Mutating a minibinder against an AraC-type DNA-binding protein

The surface covered by the binder lay mostly along one helix of the target, an AraC-type DNA-binding protein from Hyphomicrobiales. It also took in the serine-rich loop before that helix and the edge of another helix.

The target sequence was: MWGQDGSRTSPSRSFVRVKLRAVIEARLADRALDASLVASAAGVSVRYANAVLADENTSIVQLIQARRLARCRQALGDPLQGGRTVSEIAYGWGFSDMTHFGRRFKLAYGVLPSALRRRVGQTL

The starting binder, 93 residues long, was: MPELFAEVLNELFEILQQFQKELEAASGGSEEELRELYERYYQRLEERREEAVARYRANGQSPEALAAMLEQIDEVFVALREDYRAVLAEARQ

Computed backbone of the complex, before any changes:
Amino acid sequence: MWGQDGSRTSPSRSFVRVKLRAVIEARLADRALDASLVASAAGVSVRYANAVLADENTSIVQLIQARRLARCRQALGDPLQGGRTVSEIAYGWGFSDMTHFGRRFKLAYGVLPSALRRRVGQTL
Amino acid sequence: MPELFAEVLNELFEILQQFQKELEAASGGSEEELRELYERYYQRLEERREEAVARYRANGQSPEALAAMLEQIDEVFVALREDYRAVLAEARQ
């Protein structure tokens, strides 16, 4: 049934998905990380990579942003990182514009980063 | 630490890739053959997960780094199951 002409697409769609996520996670703090870099490292086109991620209602660019925001939220909520400023945390995860970061963070989590940091600092 | 993350995941990717090759080759086989193949590779992934946890702890990785690595390993397990179930569904037709 299978022919030698059949594109036996070596990596399955699920393998490509796992590879894309791993590449993003491994380089998440790298400010040069972009869709072309992620797709190339996973061995696929940007178009196909985004088609695979669309199964999960995301894209390379959206996923990078979402993962960076999640790492920032984790760091802001960590009392052991109380010595780091909000901007140090955001810049450390690849953001370059604090106004943009604050807006994206609030859209994702419903609160400003500074408000989350203040909750961690309050005596309970 | 990025080197350890990549090493661990590359090992798991090699196992998954080999599973996919063997699964494709076994696609005309019995459901029992497919299940035994799946169980063998599931066990190999579990062993590598345990080894990865041990390597992370031995290298003083933070709980956050370990959690992030485990999340990616979980995605490999999901891929294993998805690939198996797709071939199993074809075999049952």

The binder faced the target with its first and third helices. They met a nonpolar patch, the target's Phe15, Val18 and Ala22, bordered by charged residues such as its Arg21 and Glu25. Each variant was made by mutating the best binder so far, called the template. Every gain, loss and tie described here, like every structure, was computed rather than measured.

1. In the Phe13Tyr, Gln17Glu, Glu64Lys variant, predicted recognition of the target was far poorer than in the starting template. On the binder's first helix, Phe13 had rested against target Phe15, Val18, Lys19 and Ala22, while Gln17 grazed target Phe15. On the third, Glu64 had touched target Gln74. The variant could not be placed reliably. A hydroxyl may have suited the nonpolar patch badly, but the two charge changes could also have been responsible.

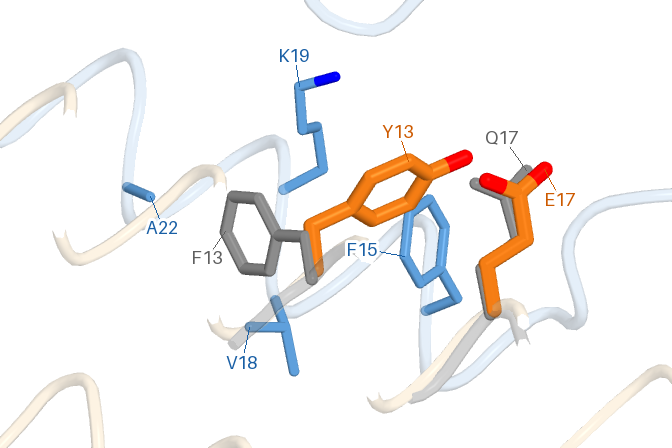
Phe13Tyr and Gln17Glu are overlaid on the template's pose, with old side chains in gray, new ones in orange, and target Phe15, Val18, Lys19 and Ala22 in blue. In every panel, a dashed line is a polar contact in that particular model; the text goes by what most predictions agree on, which may be fewer bonds.

2. The Ala68Leu, Val78Ala variant was predicted to bind better, and it became the template. On the third helix, Ala68 had scarcely reached target Arg71, whereas the longer leucine lay against target Glu25, presumably along its nonpolar stem. Binder position 78 only brushed target Arg17 before and after. Added packing was a plausible explanation, although the binder also shifted and neither mutation was tested alone.

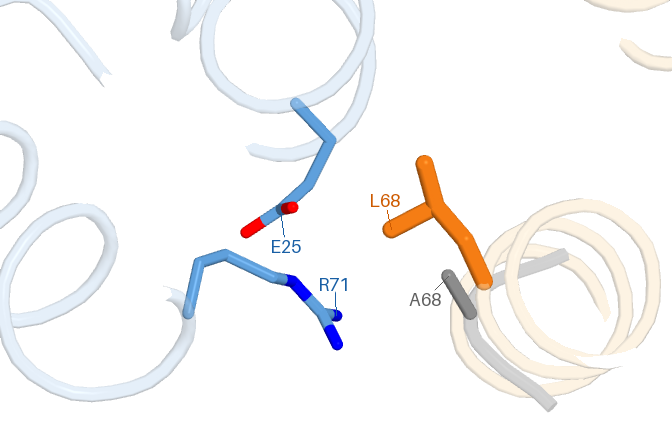
Ala68Leu is shown with target Glu25 and Arg71.

3. A quick look at Gln20His with Ala79Val: the pair seemed to hurt predicted binding. Binder position 20 gave up a hydrogen bond to target Ser12 for one to the backbone of target Ser10, and packed against the target's Trp2, Ser10 and Pro11. Val79 reached beyond target Ser14 to Phe15 and Val18. However, the binder moved, and its Glu82 traded a salt bridge with target Arg17 for a hydrogen bond to target Ser14, which binder Asp83 released. Those losses may have outweighed the new packing.

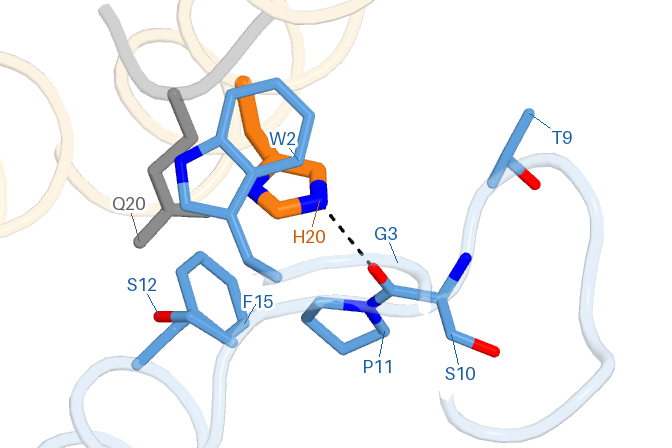
Gln20His is shown among target Trp2, Ser10, Pro11 and Ser12.

4. The binder was altered by Glu75Gln and Ala79Val, and its modelled grip loosened. On the third helix, position 75 kept target Val18 but lost target Arg21, while Val79 added contact with target Phe15. Binder Glu82 again left target Arg17 for Ser14, and binder Gln20 lost its bond to target Ser12. Extra nonpolar contact had apparently come at a cost to the polar contacts nearby.

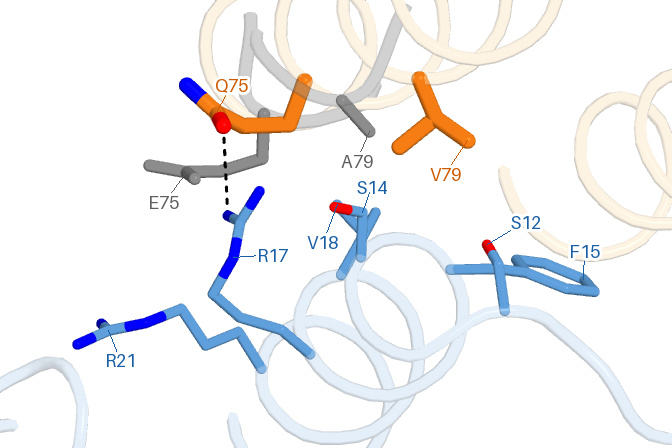
Ala79Val and Glu75Gln appear with target Ser14, Phe15, Val18 and Arg21.

5. In the Glu75Gln, Asp83Phe variant, computed recognition was far poorer than in the template. Binder Glu75 had leaned on target Val18 and Arg21, and Asp83 had hydrogen-bonded to target Ser14. The mutations removed two negative charges from the third helix and added a bulky ring, but no dependable complex emerged to show which change mattered.

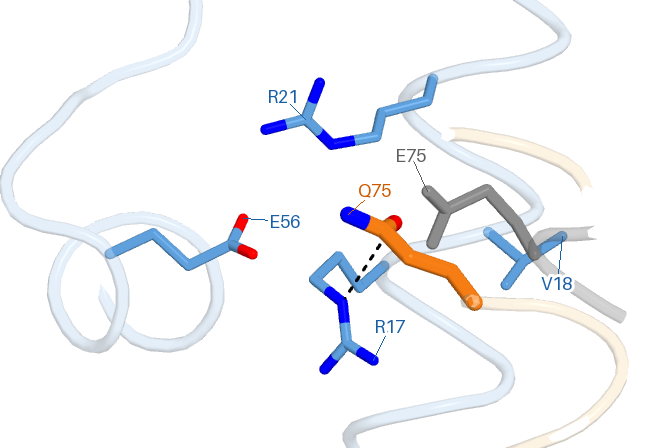
Glu75Gln is drawn with target Arg17, Val18, Arg21 and Glu56.

6. The Leu16Trp, Val76Glu variant was expected to bind far worse. Binder Leu16 had sat against target Phe15, and Val76 had just reached target Val18. The variant's position on the target was uncertain. Crowding by tryptophan, or a charge forced against nonpolar surface, could have accounted for the loss.

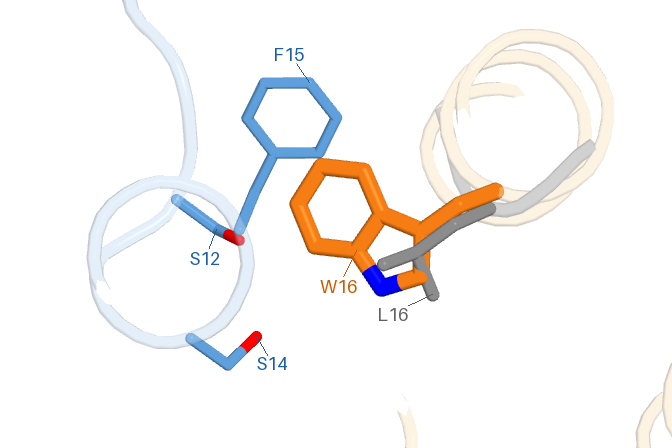
Leu16Trp is overlaid on the template's pose beside target Ser12, Ser14 and Phe15.

7. Briefly, Phe5Ala with Phe13Leu seemed neutral for predicted binding, so the template stayed. On the first helix, Ala5 lost the ring's contacts with target Glu25 and Ala26. Leu13 kept target Phe15 and Val18 but no longer packed against Lys19 or Ala22. Binder Gln20 gained a hydrogen bond to target Ser14, though the contacts did not fully explain why so much lost packing cost so little.

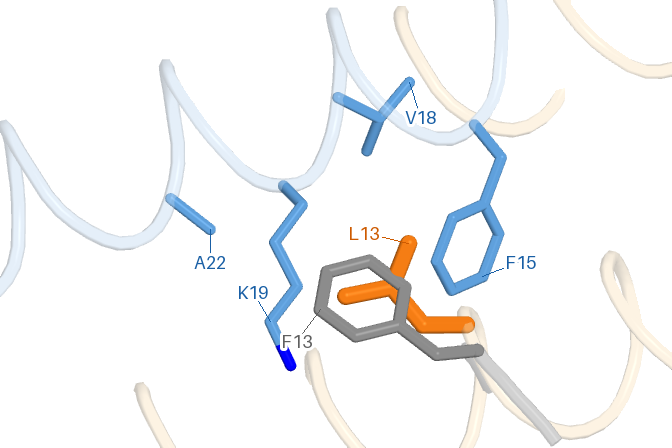
Phe13Leu is shown with target Phe15, Val18, Lys19 and Ala22.

8. The binder received Gln72Leu and Asp83Phe, and its predicted hold weakened sharply. Gln72, on the third helix, had lain against target Glu25, and Asp83 had bonded to target Ser14. No trustworthy arrangement was found. Asp83Phe had now appeared in two large losses, suggesting that it suited this template poorly, although each time it had a companion mutation.

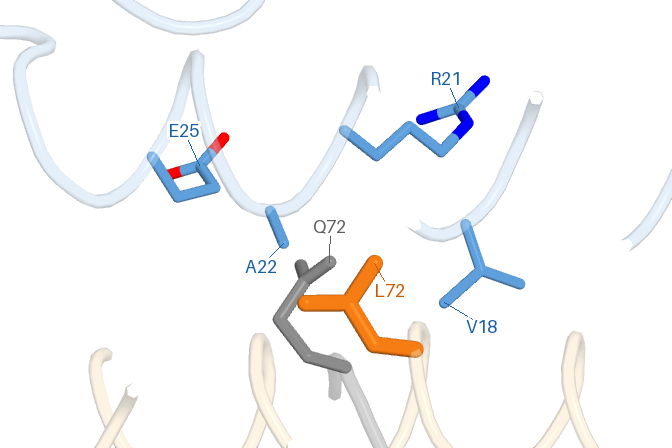
Gln72Leu appears with target Val18, Arg21, Ala22 and Glu25.

9. In the Leu68Trp, Ala79Thr variant, modelled recognition fell far below that of the template. Binder Leu68 had met target Glu25, and Ala79 had met target Ser14, toward opposite ends of the target helix. Both replacements were larger and might have disturbed the seating of the third helix, but without a reliable structure the cause remained open.

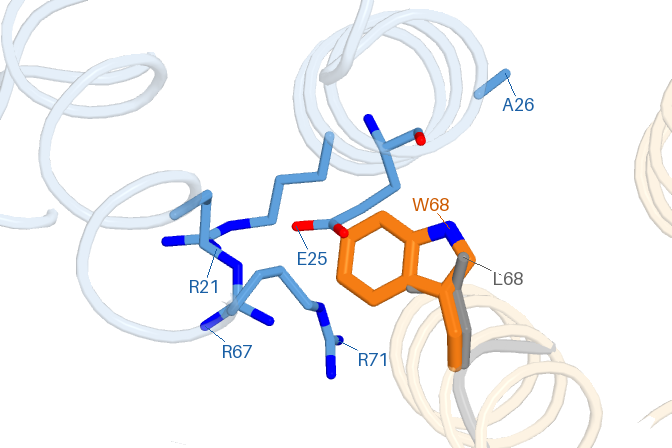
Leu68Trp is overlaid on the template's pose near target Glu25, Arg67 and Arg71.

10. The Arg49Lys, Glu75Gln variant was predicted to bind about equally, and it was not kept. Position 49, on the binder's second helix, had no lasting contact with the target in either form. Gln75 lay against target Val18 and Arg21 as glutamate had, and binder Glu24 gained a salt bridge to target Arg8. The charge at position 75 therefore appeared dispensable.

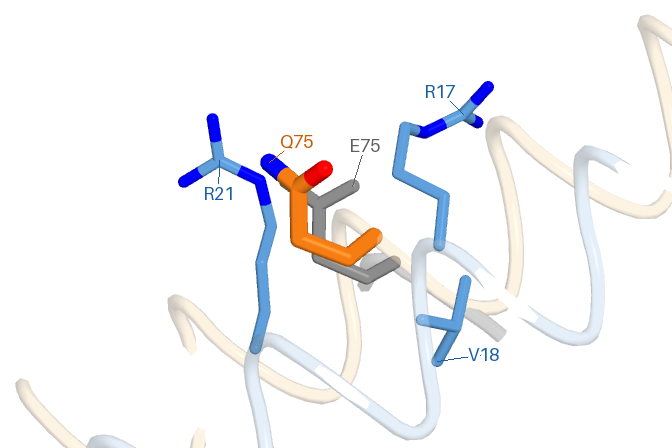
Glu75Gln is shown beside target Arg17, Val18 and Arg21.

11. A quick pass over Gln72His, Val76Leu and Ala79Val: together they seemed to help predicted binding, and they entered the template. The binder shifted, and its position 72 moved from target Glu25 to Arg21 and Ala22. Leu76 packed against target Phe15 and Val18, where valine had only grazed Val18, and Val79 touched target Phe15 as well as Ser14. Larger nonpolar side chains on successive turns plausibly covered the patch more fully. Ala79Val had featured in two losses, so its value may have depended on its neighbors.

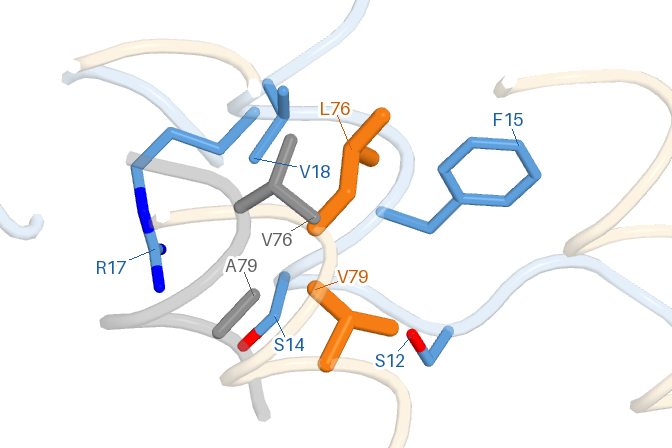
Ala79Val and Val76Leu are drawn with target Ser14, Phe15 and Val18.

12. The binder was changed by Phe13Trp and Glu24Thr, and its computed grip loosened greatly. Binder Phe13 had been lying against target Phe15, Lys19 and Ala22, whereas Glu24 merely skimmed target Thr9. The variant had no convincing placement. Tryptophan may have been too large for the site, although a contribution from Thr24 could not be excluded.

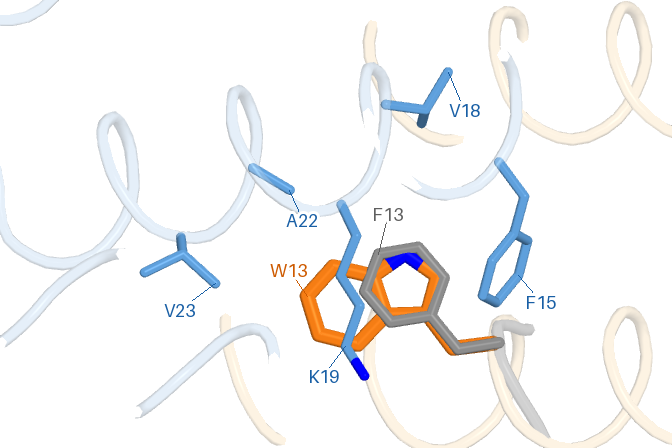
Phe13Trp appears among target Phe15, Val18, Lys19, Ala22 and Val23.

13. In the Gln20His, Glu24Asp variant, predicted recognition improved over the template, and both mutations were carried forward. These first-helix positions had been making only glancing contact with the target's loop. Now His20 hydrogen-bonded to the backbone of target Arg8, while Asp24 packed against that arginine and formed a salt bridge with it. Holding one residue by both backbone and side chain may have steadied the loop. Gln20His had been part of an earlier loss, but with another partner and template.

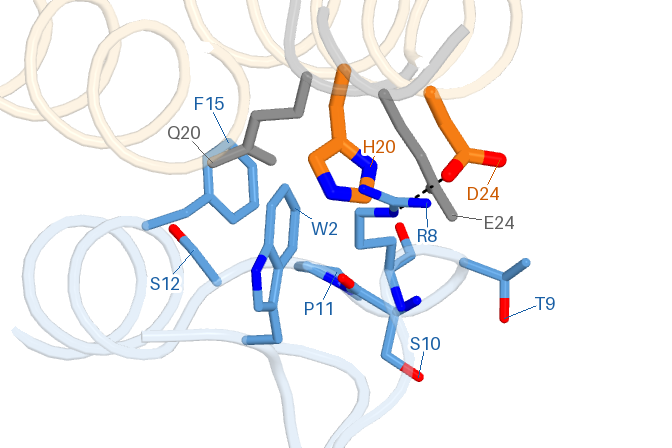
Gln20His and Glu24Asp are shown with target Arg8, Thr9, Pro11 and Ser12.

14. The Leu9Met, Gln17Ser, Lys21Arg variant was expected to bind about as well as the template, which was retained. Along the first helix, Met9 made fuller contact with target Ala22, Ser17 drew back from target Phe15, and position 21 stayed out of the interface. Binder His72 and Leu76 gained packing, but Asp24 lost its salt bridge to target Arg8. The gains and losses may have cancelled.

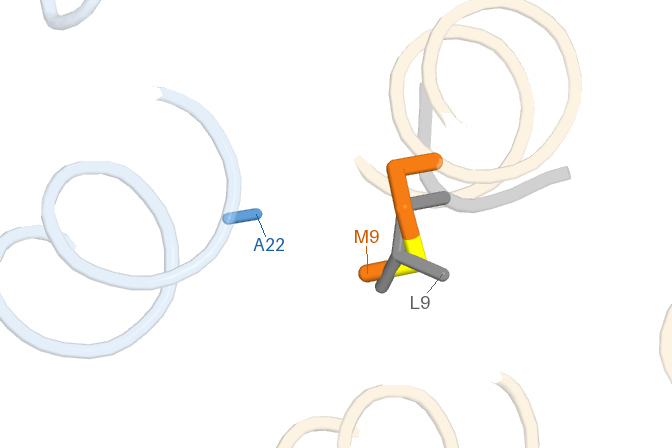
Leu9Met is drawn beside target Ala22.

15. In short, Phe5Leu with Ala86Pro seemed to hurt predicted binding badly. Binder Phe5 had covered target Ala22, Glu25 and Ala26, of which leucine kept only Glu25. Pro86 lost alanine's contact with target Trp2. Since even alanine had been tolerated at position 5 in an earlier variant, suspicion fell more on proline, which lacks a backbone amide hydrogen and could have distorted the third helix. The pair did not settle the matter.

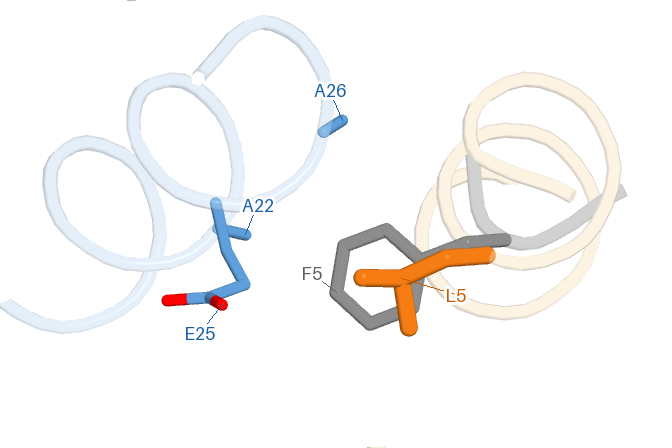
Phe5Leu appears with target Ala22, Glu25 and Ala26.

16. The binder was altered by Leu68Ile and Asp83Phe. Its modelled grip stayed about as it was, and neither mutation was adopted. Ile68 kept target Glu25 and added Arg71. Phe83 exchanged a hydrogen bond to target Ser12 for packing against target Pro11 and Phe15, while binder Asp24 lost its salt bridge. Asp83Phe had twice accompanied a large loss, so perhaps the remodelled interface now accommodated the ring, though its companion mutation also differed.

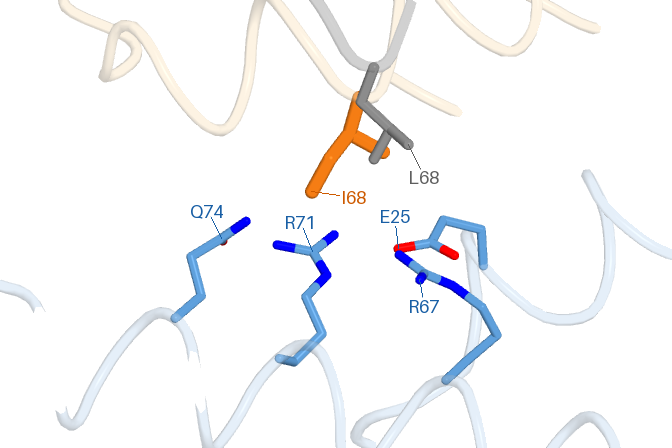
Leu68Ile is shown with target Glu25, Arg67, Arg71 and Gln74.

17. In the Ala6Gly, Phe13Lys variant, computed recognition was much poorer than in the template. Binder Ala6 had hardly touched target Ala26, while Phe13 had spanned target Phe15, Val18, Lys19 and Ala22. No well-defined complex resulted. Lysine would have brought a positive charge onto nonpolar surface beside target Lys19, and glycine tends to weaken helices, so either could have contributed.

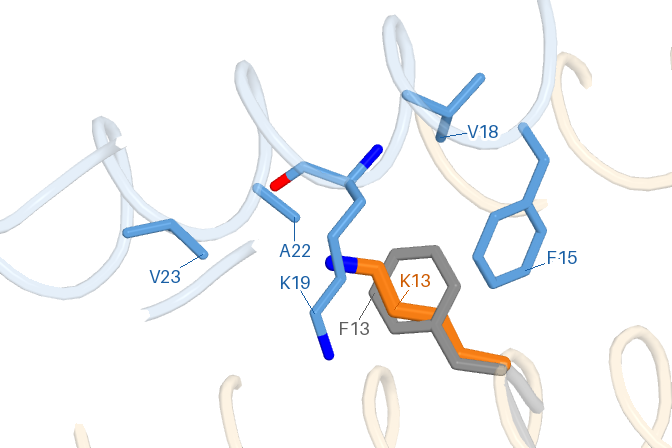
Phe13Lys is overlaid on the template's pose among target Phe15, Val18, Lys19 and Ala22.

18. The Gln17Ser, Glu75Gln variant was predicted to bind about equally, leaving the template unchanged. Ser17 only grazed target Phe15, against which glutamine had packed, but binder Leu76 gained contact with that ring. Gln75 kept target Val18 and lost the salt bridge to target Arg21, again suggesting that this charge contributed little.

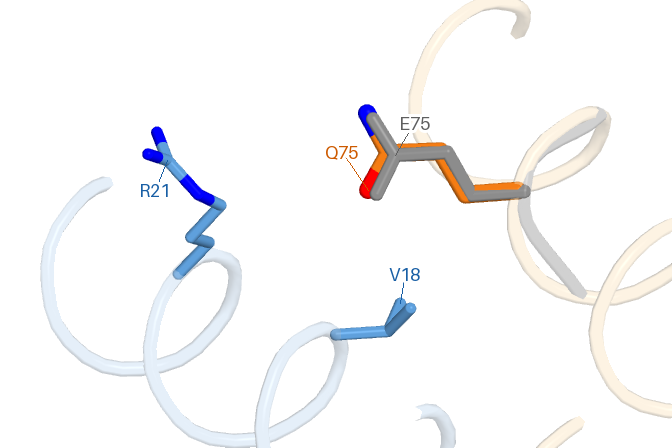
Glu75Gln is drawn with target Val18 and Arg21.

The best design overall was variant 13, which was predicted to bind far better than the start. It carried Gln20His, Glu24Asp, Ala68Leu, Gln72His, Val76Leu, Val78Ala and Ala79Val.

Its sequence was: MPELFAEVLNELFEILQQFHKELDAASGGSEEELRELYERYYQRLEERREEAVARYRANGQSPEALALMLEHIDELFAVLREDYRAVLAEARQ

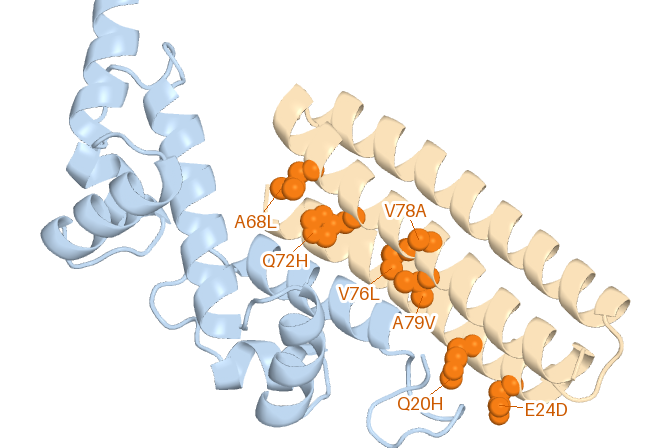
The whole final complex is shown with the target in pale blue, the binder in pale orange, and the side chains that differ from the start as orange spheres.

So what did this target want from a binder? The predictions favored nonpolar side chains over its Phe15, Val18 and Ala22, supplied by binder Phe13 and Leu16 on the first helix and Leu76 and Val79 on the third. Binder Phe5, Leu68 and His72 extended that cover across target Ala22, Glu25 and Ala26. Toward the loop, the favored chemistry was polar: binder His20, Asp24 and Glu90 converged on target Arg8, while binder Glu82 and Asp83 hydrogen-bonded to target Ser14 and Ser12, respectively.

In some combinations, the predictions tolerated smaller residues at binder positions 5 and 17, leucine at 13, glutamine at 75 and, only on the final template, phenylalanine at 83. They disfavored variants with tyrosine, tryptophan or lysine at 13, tryptophan at 16 or 68, glutamate at 76, or proline at 86. Because the mutations always came in groups, each of these preferences remained an inference. Taken together, the computed results favored intact helices, an uncharged center without oversized rings, and polar partners for the target's loop.